Mutating a nanobody against an actinomycete thioesterase

Target thioesterase: MIRVTPPCWSAEVRYAEADQQGVVFNAHYLLYCDEAMGAFCAQHHILEFAQLVRLKTSTLTWHAPARWGDTIDVFVSVAGLGRTSVSIQFELRVGERSCCTVDTVYVYADDAGAPQPIPDTIRQVLLPENDTR

Starting nanobody: QVQLVESGGGLAKPGGSLRLSCVATGTFLRILEMGWYRQAPGKDRELVAEIKDDGITNYADSVKGRFTISRDDAKNAVYLQMSDLKSEDTAVYYCNIEAIYREGNVLIVDDYWGQGTRVTVSS

This is the structural model for those sequences.
């Protein structure tokens, strides 16, 4: 399992992102993950990769609510790597409390949306140091 | 551990037919892409055919019209029907499966390859 620490992306929950009880609507968690994926790729000098991946599958597991005024920190880990795809785990926290875990598979696609092999230069960034795949 | 078992290779005459089969052990959450590659002696491995989870297929130009790929996700299987075989089709054929599996609470995508099955086309 590969993890990135510290958080890749952080933001304060905005008023419009929460319901009348101050709790973040479910769909916004995917937007937070999208921001974190972009930040992760930018930090590793592979921003073009983030621009070409398409979300294939995403599973959200909520542990606790995030609320208006909270600061959400998003942590990114690379969990696996296929020929055209990468699995990423996002952990969304408010302080030390885990709010949501998001297990996502992205597919690297061309402009027409067809899957294509992940280039070796990008694969090297996504692989752990002791894993030469 | 996942293992891919290819079968159906062997000797064929020009114009003949063979059907390759590949079955993966294990349970996947979802199989993304499945395909067949081949490698002739002294050459690089090349794509022969692939089939995506939406059923869209892609074939190398050299095999279009002669080969047909299909998949059966319930059996974790991919097939290659080879017809009108030519001597240039002689190679070791490898199946490939890209799939998502669950390990504990984590989704993991990975890429799996068979050990190869030999196809020889000769008069």
């Amino acid at each position: 399992m590969i993890r990135v620490t510290p958080p890749c992306w952080s933001a304060e929950v905005r008023y419009a992102e929460a319901d009348q009880q101050g709790v973040v609507f479910n769909a916004h968690y995917l937007l937070y993950c999208d921001e974190a994926m972009g930040a992760f790729c930018a930090q590793h000098h592979i921003l073009e990769f983030a621009q070409l991946v398409r979300l294939k599958t995403s599973t959200l597991t909520w542990h606790a609510p995030a609320r208006w005024g909270d600061t959400i920190d998003v942590f990114v880990s690379v969990a696996g790597l296929g020929r055209t795809s990468v699995s990423i785990q996002f952990e969304l926290r408010v302080g030390e409390r885990s709010c949501c875990t998001v297990d996502t598979v992205y597919v690297y696609a061309d402009d027409a949306g067809a899957p294509q092999p992940i280039p070796d230069t990008i694969r090297q960034v996504l692989l752990p140091e002791n894993d030469t795949r | 551990q996942v293992q891919l078992v290819e079968s159906g290779g062997g000797l064929a005459k020009p114009g003949g037919s063979l059907r390759l089969s590949c079955v993966a052990t294990g349970t996947f959450l979802r199989i993304l892409e499945m395909g067949w590659y081949r490698q002739a002696p002294g050459k690089d491995r090349e794509l022969v055919a692939e089939i995506k989870d939406d059923g869209i297929t892609n074939y190398a130009d050299s095999v279009k019209g002669r080969f047909t790929i299909s998949r059966d996700d319930a059996k974790n299987a991919v097939y290659l029907q080879m017809s009108d075989l030519k001597s240039e089709d002689t190679a070791v054929y490898y199946c490939n499966i890209e799939a998502i599996y669950r390990e504990g609470n984590v989704l993991i995508v990975d890429d799996y390859w068979g050990q190869g099955t030999r196809v020889t086309v000769s008069s």

The site comprised target strands bearing Lys56, Leu81, Ser85, Ser87, Asp103 and Val105, the Gly82–Thr84 loop, and a second loop around Pro115. Residues are numbered sequentially along each chain, without an antibody scheme. All structures and outcomes here came from computation, not from measurements of binding. Each mutant was compared with the template, the best design up to that point.

Mutant 1. Glu33Asp with Glu98Asp was predicted to diminish binding greatly. Binder Glu33 had formed a salt bridge with target Arg83, while binder Glu98 hydrogen-bonded to the target's Arg83–Ser85 backbone and its Thr84 and Ser85 hydroxyls. Aspartate kept the charge with a shorter reach, but no reliable complex emerged to show the consequences.

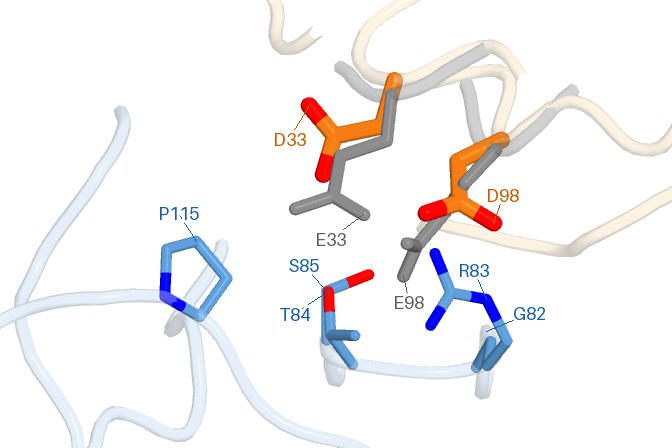
Glu33Asp and Glu98Asp overlaid on the template's pose near target Arg83–Ser85, with old side chains gray, new ones orange and target residues blue. In every panel, a dashed line is a polar contact in that particular model; the text goes by what most predictions agree on, which may be fewer bonds.

Mutant 2. For Glu98Pro with Asp111Asn, the predicted effect was strongly negative. Both binder acids had lain against target Gly82 and Arg83. Proline could not supply glutamate's hydrogen bonds, and asparagine removed a charge beside the arginine. Either may have mattered, as the binder could not be placed confidently.

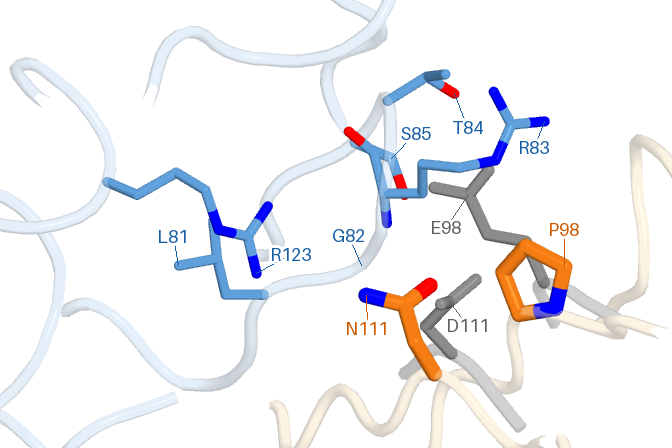
Glu98Pro and Asp111Asn overlaid on the template's pose beside target Leu81–Ser85.

Mutant 3. Leu107Ile with Ile108Phe gave much lower predicted affinity. Binder Leu107 had touched target Asp103 and hydrogen-bonded through its backbone to target Ser87; binder Ile108 only grazed target Ala79, Gly80 and Ser87. Altered branching or added bulk may have disturbed this part of CDR3, though the mutant's pose was uncertain.

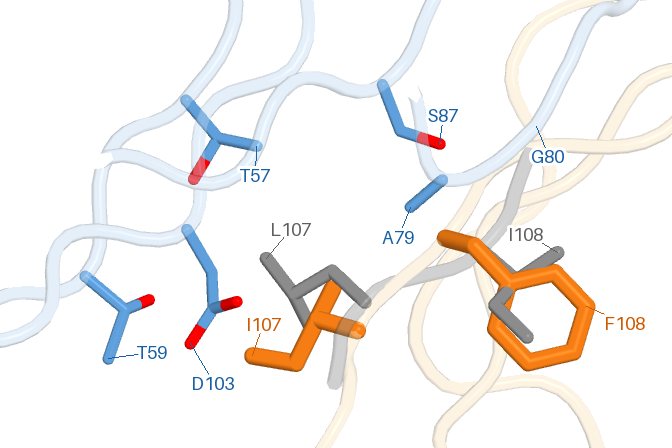
Leu107Ile and Ile108Phe near target Ala79, Gly80, Ser87 and Asp103.

Mutant 4. Glu33Asp, Glu98Asp and Val106Thr together were far inferior by the score. Binder Val106 had only brushed target Ala79, Gln89 and Asp103. Introducing a hydroxyl there did not rescue the aspartate pair of mutant 1, and the complex again remained unresolved.

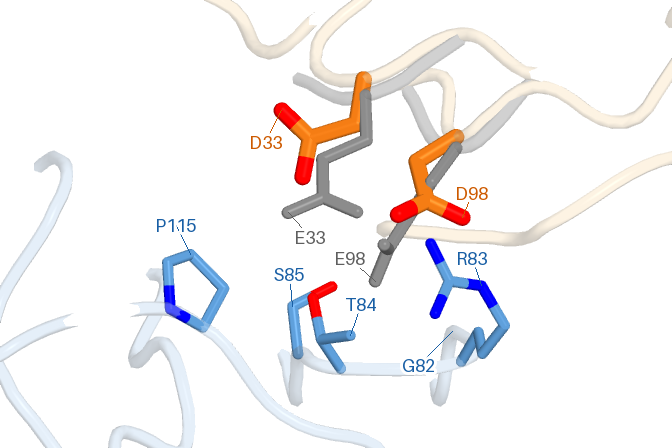
Glu33Asp and Glu98Asp overlaid on the template's pose at target Gly82–Ser85 and Pro115.

Mutant 5. Glu33Gly with Glu50Trp was expected to reduce affinity. The mutations removed two binder salt bridges to target Arg83, leaving no side chain at one position and a large ring at the other. No dependable model showed what replaced those contacts.

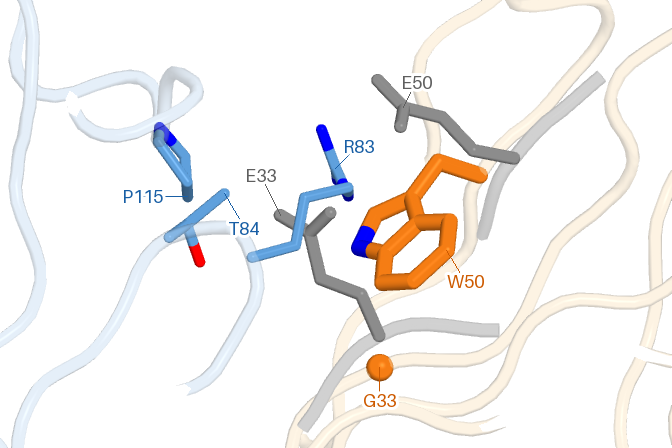
Glu33Gly and Glu50Trp beside target Arg83, Thr84 and Pro115.

Mutant 6. With Asp53Leu and Ile100Asn, predicted affinity was far lower. Binder Asp53 had paired with target Lys56, and binder Ile100 had rested on target Val105. The new pose was uncertain, but a hydrocarbon facing a charge and an amide facing a hydrocarbon were both plausible mismatches.

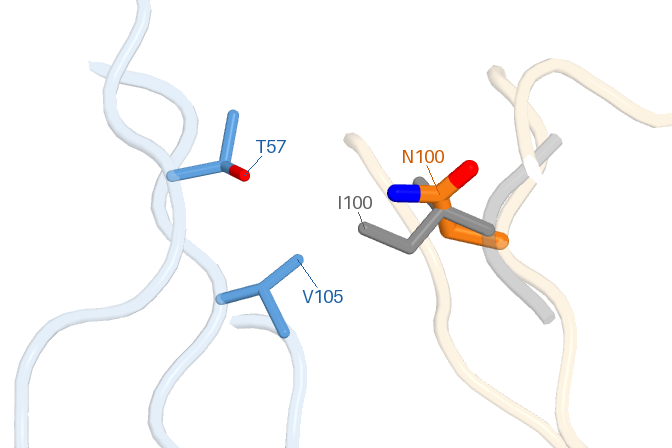
Ile100Asn overlaid on the template's pose near target Thr57 and Val105.

Mutant 7. Arg30Lys with Asp53Gly was predicted to diminish binding sharply and gave no trustworthy pose. Binder position 30 remained positive, as was nearby target Lys56, while glycine eliminated the acid that had paired with that lysine. Uncompensated repulsion was one possible cause.

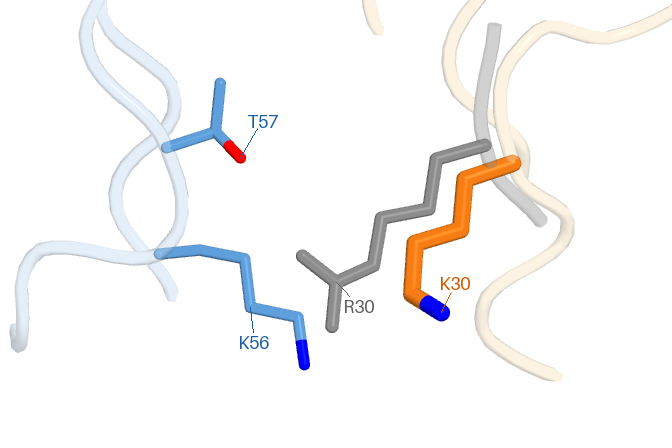
Arg30Lys near target Lys56 and Thr57.

Mutant 8. Glu98Asp with Ile100Leu had a large negative predicted effect. One mutation shortened the binder's acid at target Arg83–Ser85; the other reshaped its contact with target Val105. Both were chemically conservative, and without a credible complex the loss went unexplained.

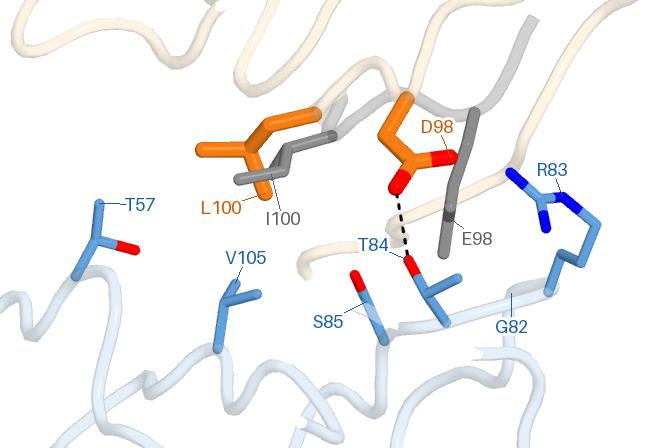
Glu98Asp and Ile100Leu by target Gly82–Ser85 and Val105.

Mutant 9. Leu32Gly with Leu107Ala was expected to reduce affinity greatly. The binder's two leucines had leaned on target Lys56 and Asp103, respectively. Truncating them probably sacrificed packing, although the new arrangement could not be established.

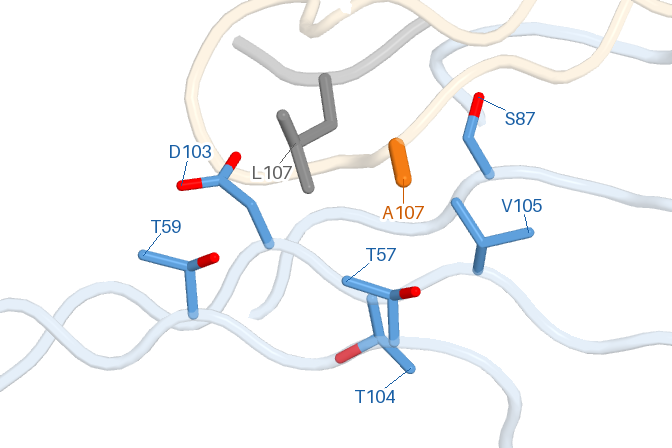
Leu107Ala overlaid on the template's pose near target Ser87 and Asp103–Val105.

Mutant 10. Leu32Lys with Asp53Leu was far inferior by the score, with no convincing placement. A positive charge replaced the binder leucine touching target Lys56, and the salt bridge from binder Asp53 became impossible. Together these presumably made the surface repel that lysine.

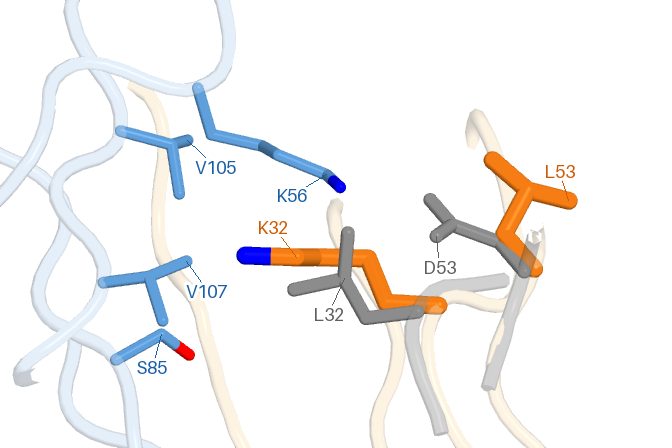
Leu32Lys and Asp53Leu overlaid on the template's pose near target Lys56 and Ser85.

Mutant 11. Lys52Ser with Leu107Met was predicted to boost binding. Binder Ser52 still touched target Pro115. Binder Met107 kept leucine's contacts and also reached target Thr104, perhaps because it was unbranched and flexible. Elsewhere, binder Asp54 gained a salt bridge to target Lys56, and binder Ile56 and Val109 met target Ala114 and Val105, respectively. This mutant became the template.

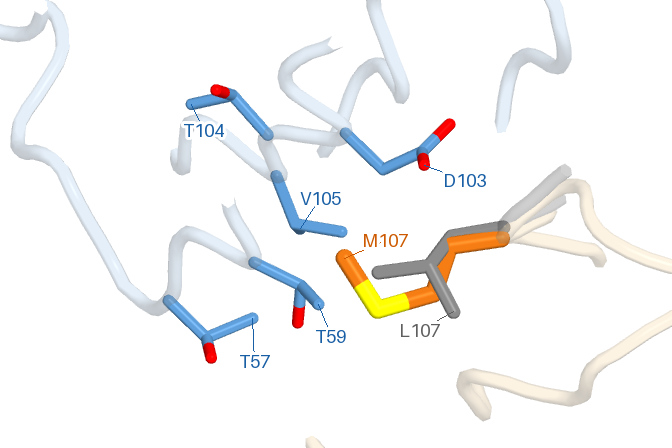
Leu107Met beside target Asp103, Thr104 and Val105.

Mutant 12. For Glu50Leu, Glu98Asp and Ile108Gly, the predicted effect was positive. Binder Leu50 exchanged the salt bridge to target Arg83 for packing against target Thr84, Pro115, Gln116 and Pro117, a proline-rich patch suited to a nonpolar side chain. Binder Asp98 preserved glutamate's hydrogen bonds, and binder Gly108 only skimmed target Ser87. Binder Glu33 gained a hydrogen bond to target Thr84, while binder Tyr37 and Met107 lost hydrogen bonds and Asp54 its salt bridge. The new packing may have outweighed these losses, and all three mutations were carried forward.

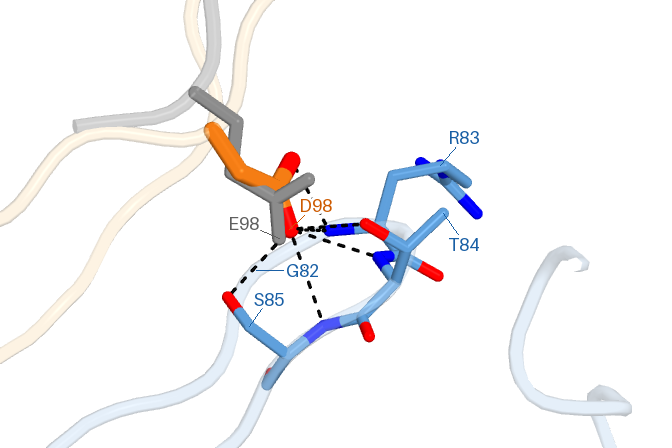
Glu98Asp at target Gly82–Ser85.

Mutant 13. Ser52Phe, Asp98Glu and Val109Leu lowered predicted affinity. Binder Phe52 added contact with target Val107, and binder Glu98 retained the hydrogen-bond network. Binder Leu109, however, lost valine's packing against target Gly80, Val86, Ser87 and Val105, along with its backbone bond to Ser87. Valine's compact, strand-favoring shape probably fitted better, although binder Glu33 also lost its bond to target Thr84.

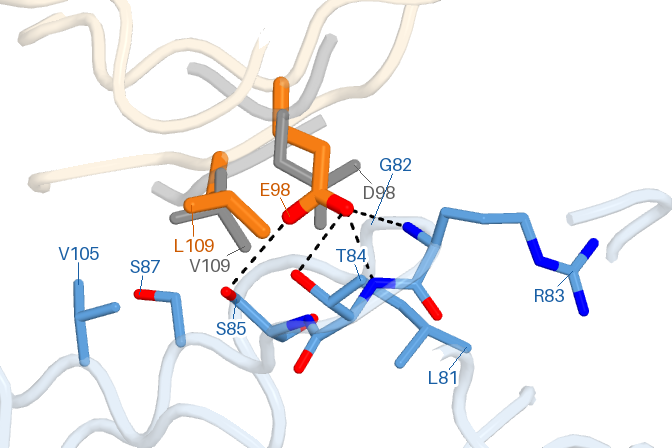
Val109Leu and Asp98Glu along target Leu81–Ser85, Ser87 and Val105.

Mutant 14. Glu33Asp with Ala99Val was expected to enhance affinity, and became the template. Binder Asp33 kept the hydrogen bond to target Thr84 but no longer touched target Val107. Binder position 99 had no persistent target contact before or after, so any contribution was presumably indirect. Binder Asn96 and Trp113 now met target Arg83, and binder Met107 regained target Asp103. Aspartates at both 33 and 98, unfavorable in mutant 1, thus appeared to depend on their surroundings.

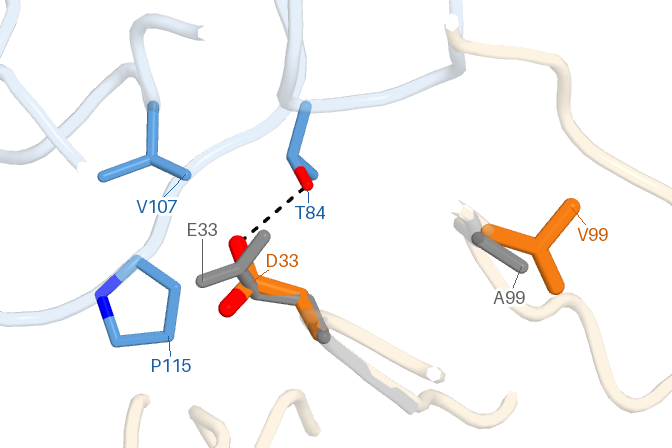
Glu33Asp and Ala99Val near target Thr84, Val107 and Pro115.

Mutant 15. The predicted effect of Leu32Asn with Val106Trp was negative. Binder Trp106 gained packing against target Gln89, Thr101 and Asp103, but binder Asn32 hardly reached target Lys56, whose aliphatic stem had probably suited leucine. Binder Arg30 and Met107 also lost packing, and binder Asp98 lost its bond to the target Thr84 hydroxyl.

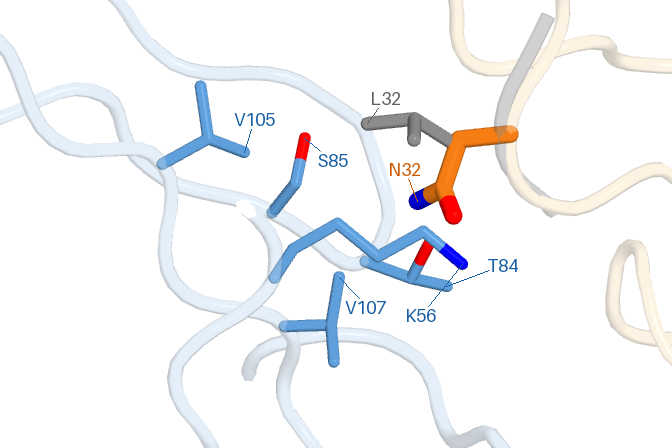
Leu32Asn near target Lys56, Thr84, Ser85 and Val107.

Mutant 14 was the best design overall, with a confidently modelled interface and much higher predicted affinity than the start. It carried Glu33Asp, Glu50Leu, Lys52Ser, Glu98Asp, Ala99Val, Leu107Met and Ile108Gly.

Final nanobody: QVQLVESGGGLAKPGGSLRLSCVATGTFLRILDMGWYRQAPGKDRELVALISDDGITNYADSVKGRFTISRDDAKNAVYLQMSDLKSEDTAVYYCNIDVIYREGNVMGVDDYWGQGTRVTVSS

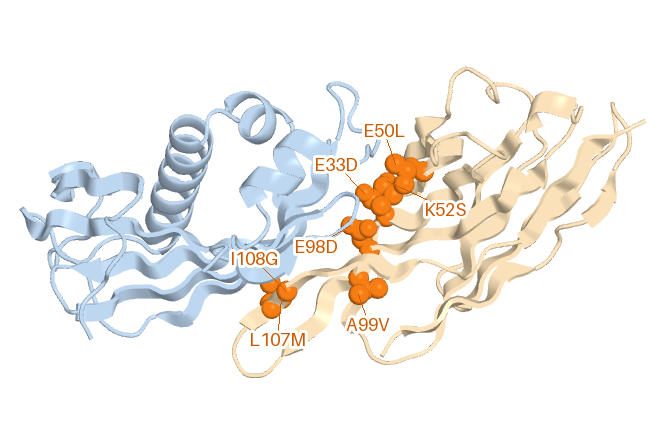
The final complex, with the target pale blue, the binder pale orange and the mutated side chains as orange spheres.

Because mutations always came in groups, individual preferences remained inferences. At the target's Gly82–Ser85 turn, the predictions favored binder acids: Asp98 accepting hydrogen bonds, Asp33 bonding to Thr84, and Asp111 pairing with Arg83. On the target strands they favored compact, nonpolar binder residues, with Val109 bonded through its backbone to Leu81 and Ser87 and Ile100 covering Val105, alongside a flexible Met107 at Asp103. The target's Pro115 loop suited binder Leu50 and Ile56, with a small Ser52 nearby. Target Lys56 was best served by binder Leu32 for packing and Asp53 for charge.

The predictions argued against combinations that removed the acids at binder positions 53 or 98, replaced Leu32 with glycine or a polar residue, altered Ile100, or enlarged Val109.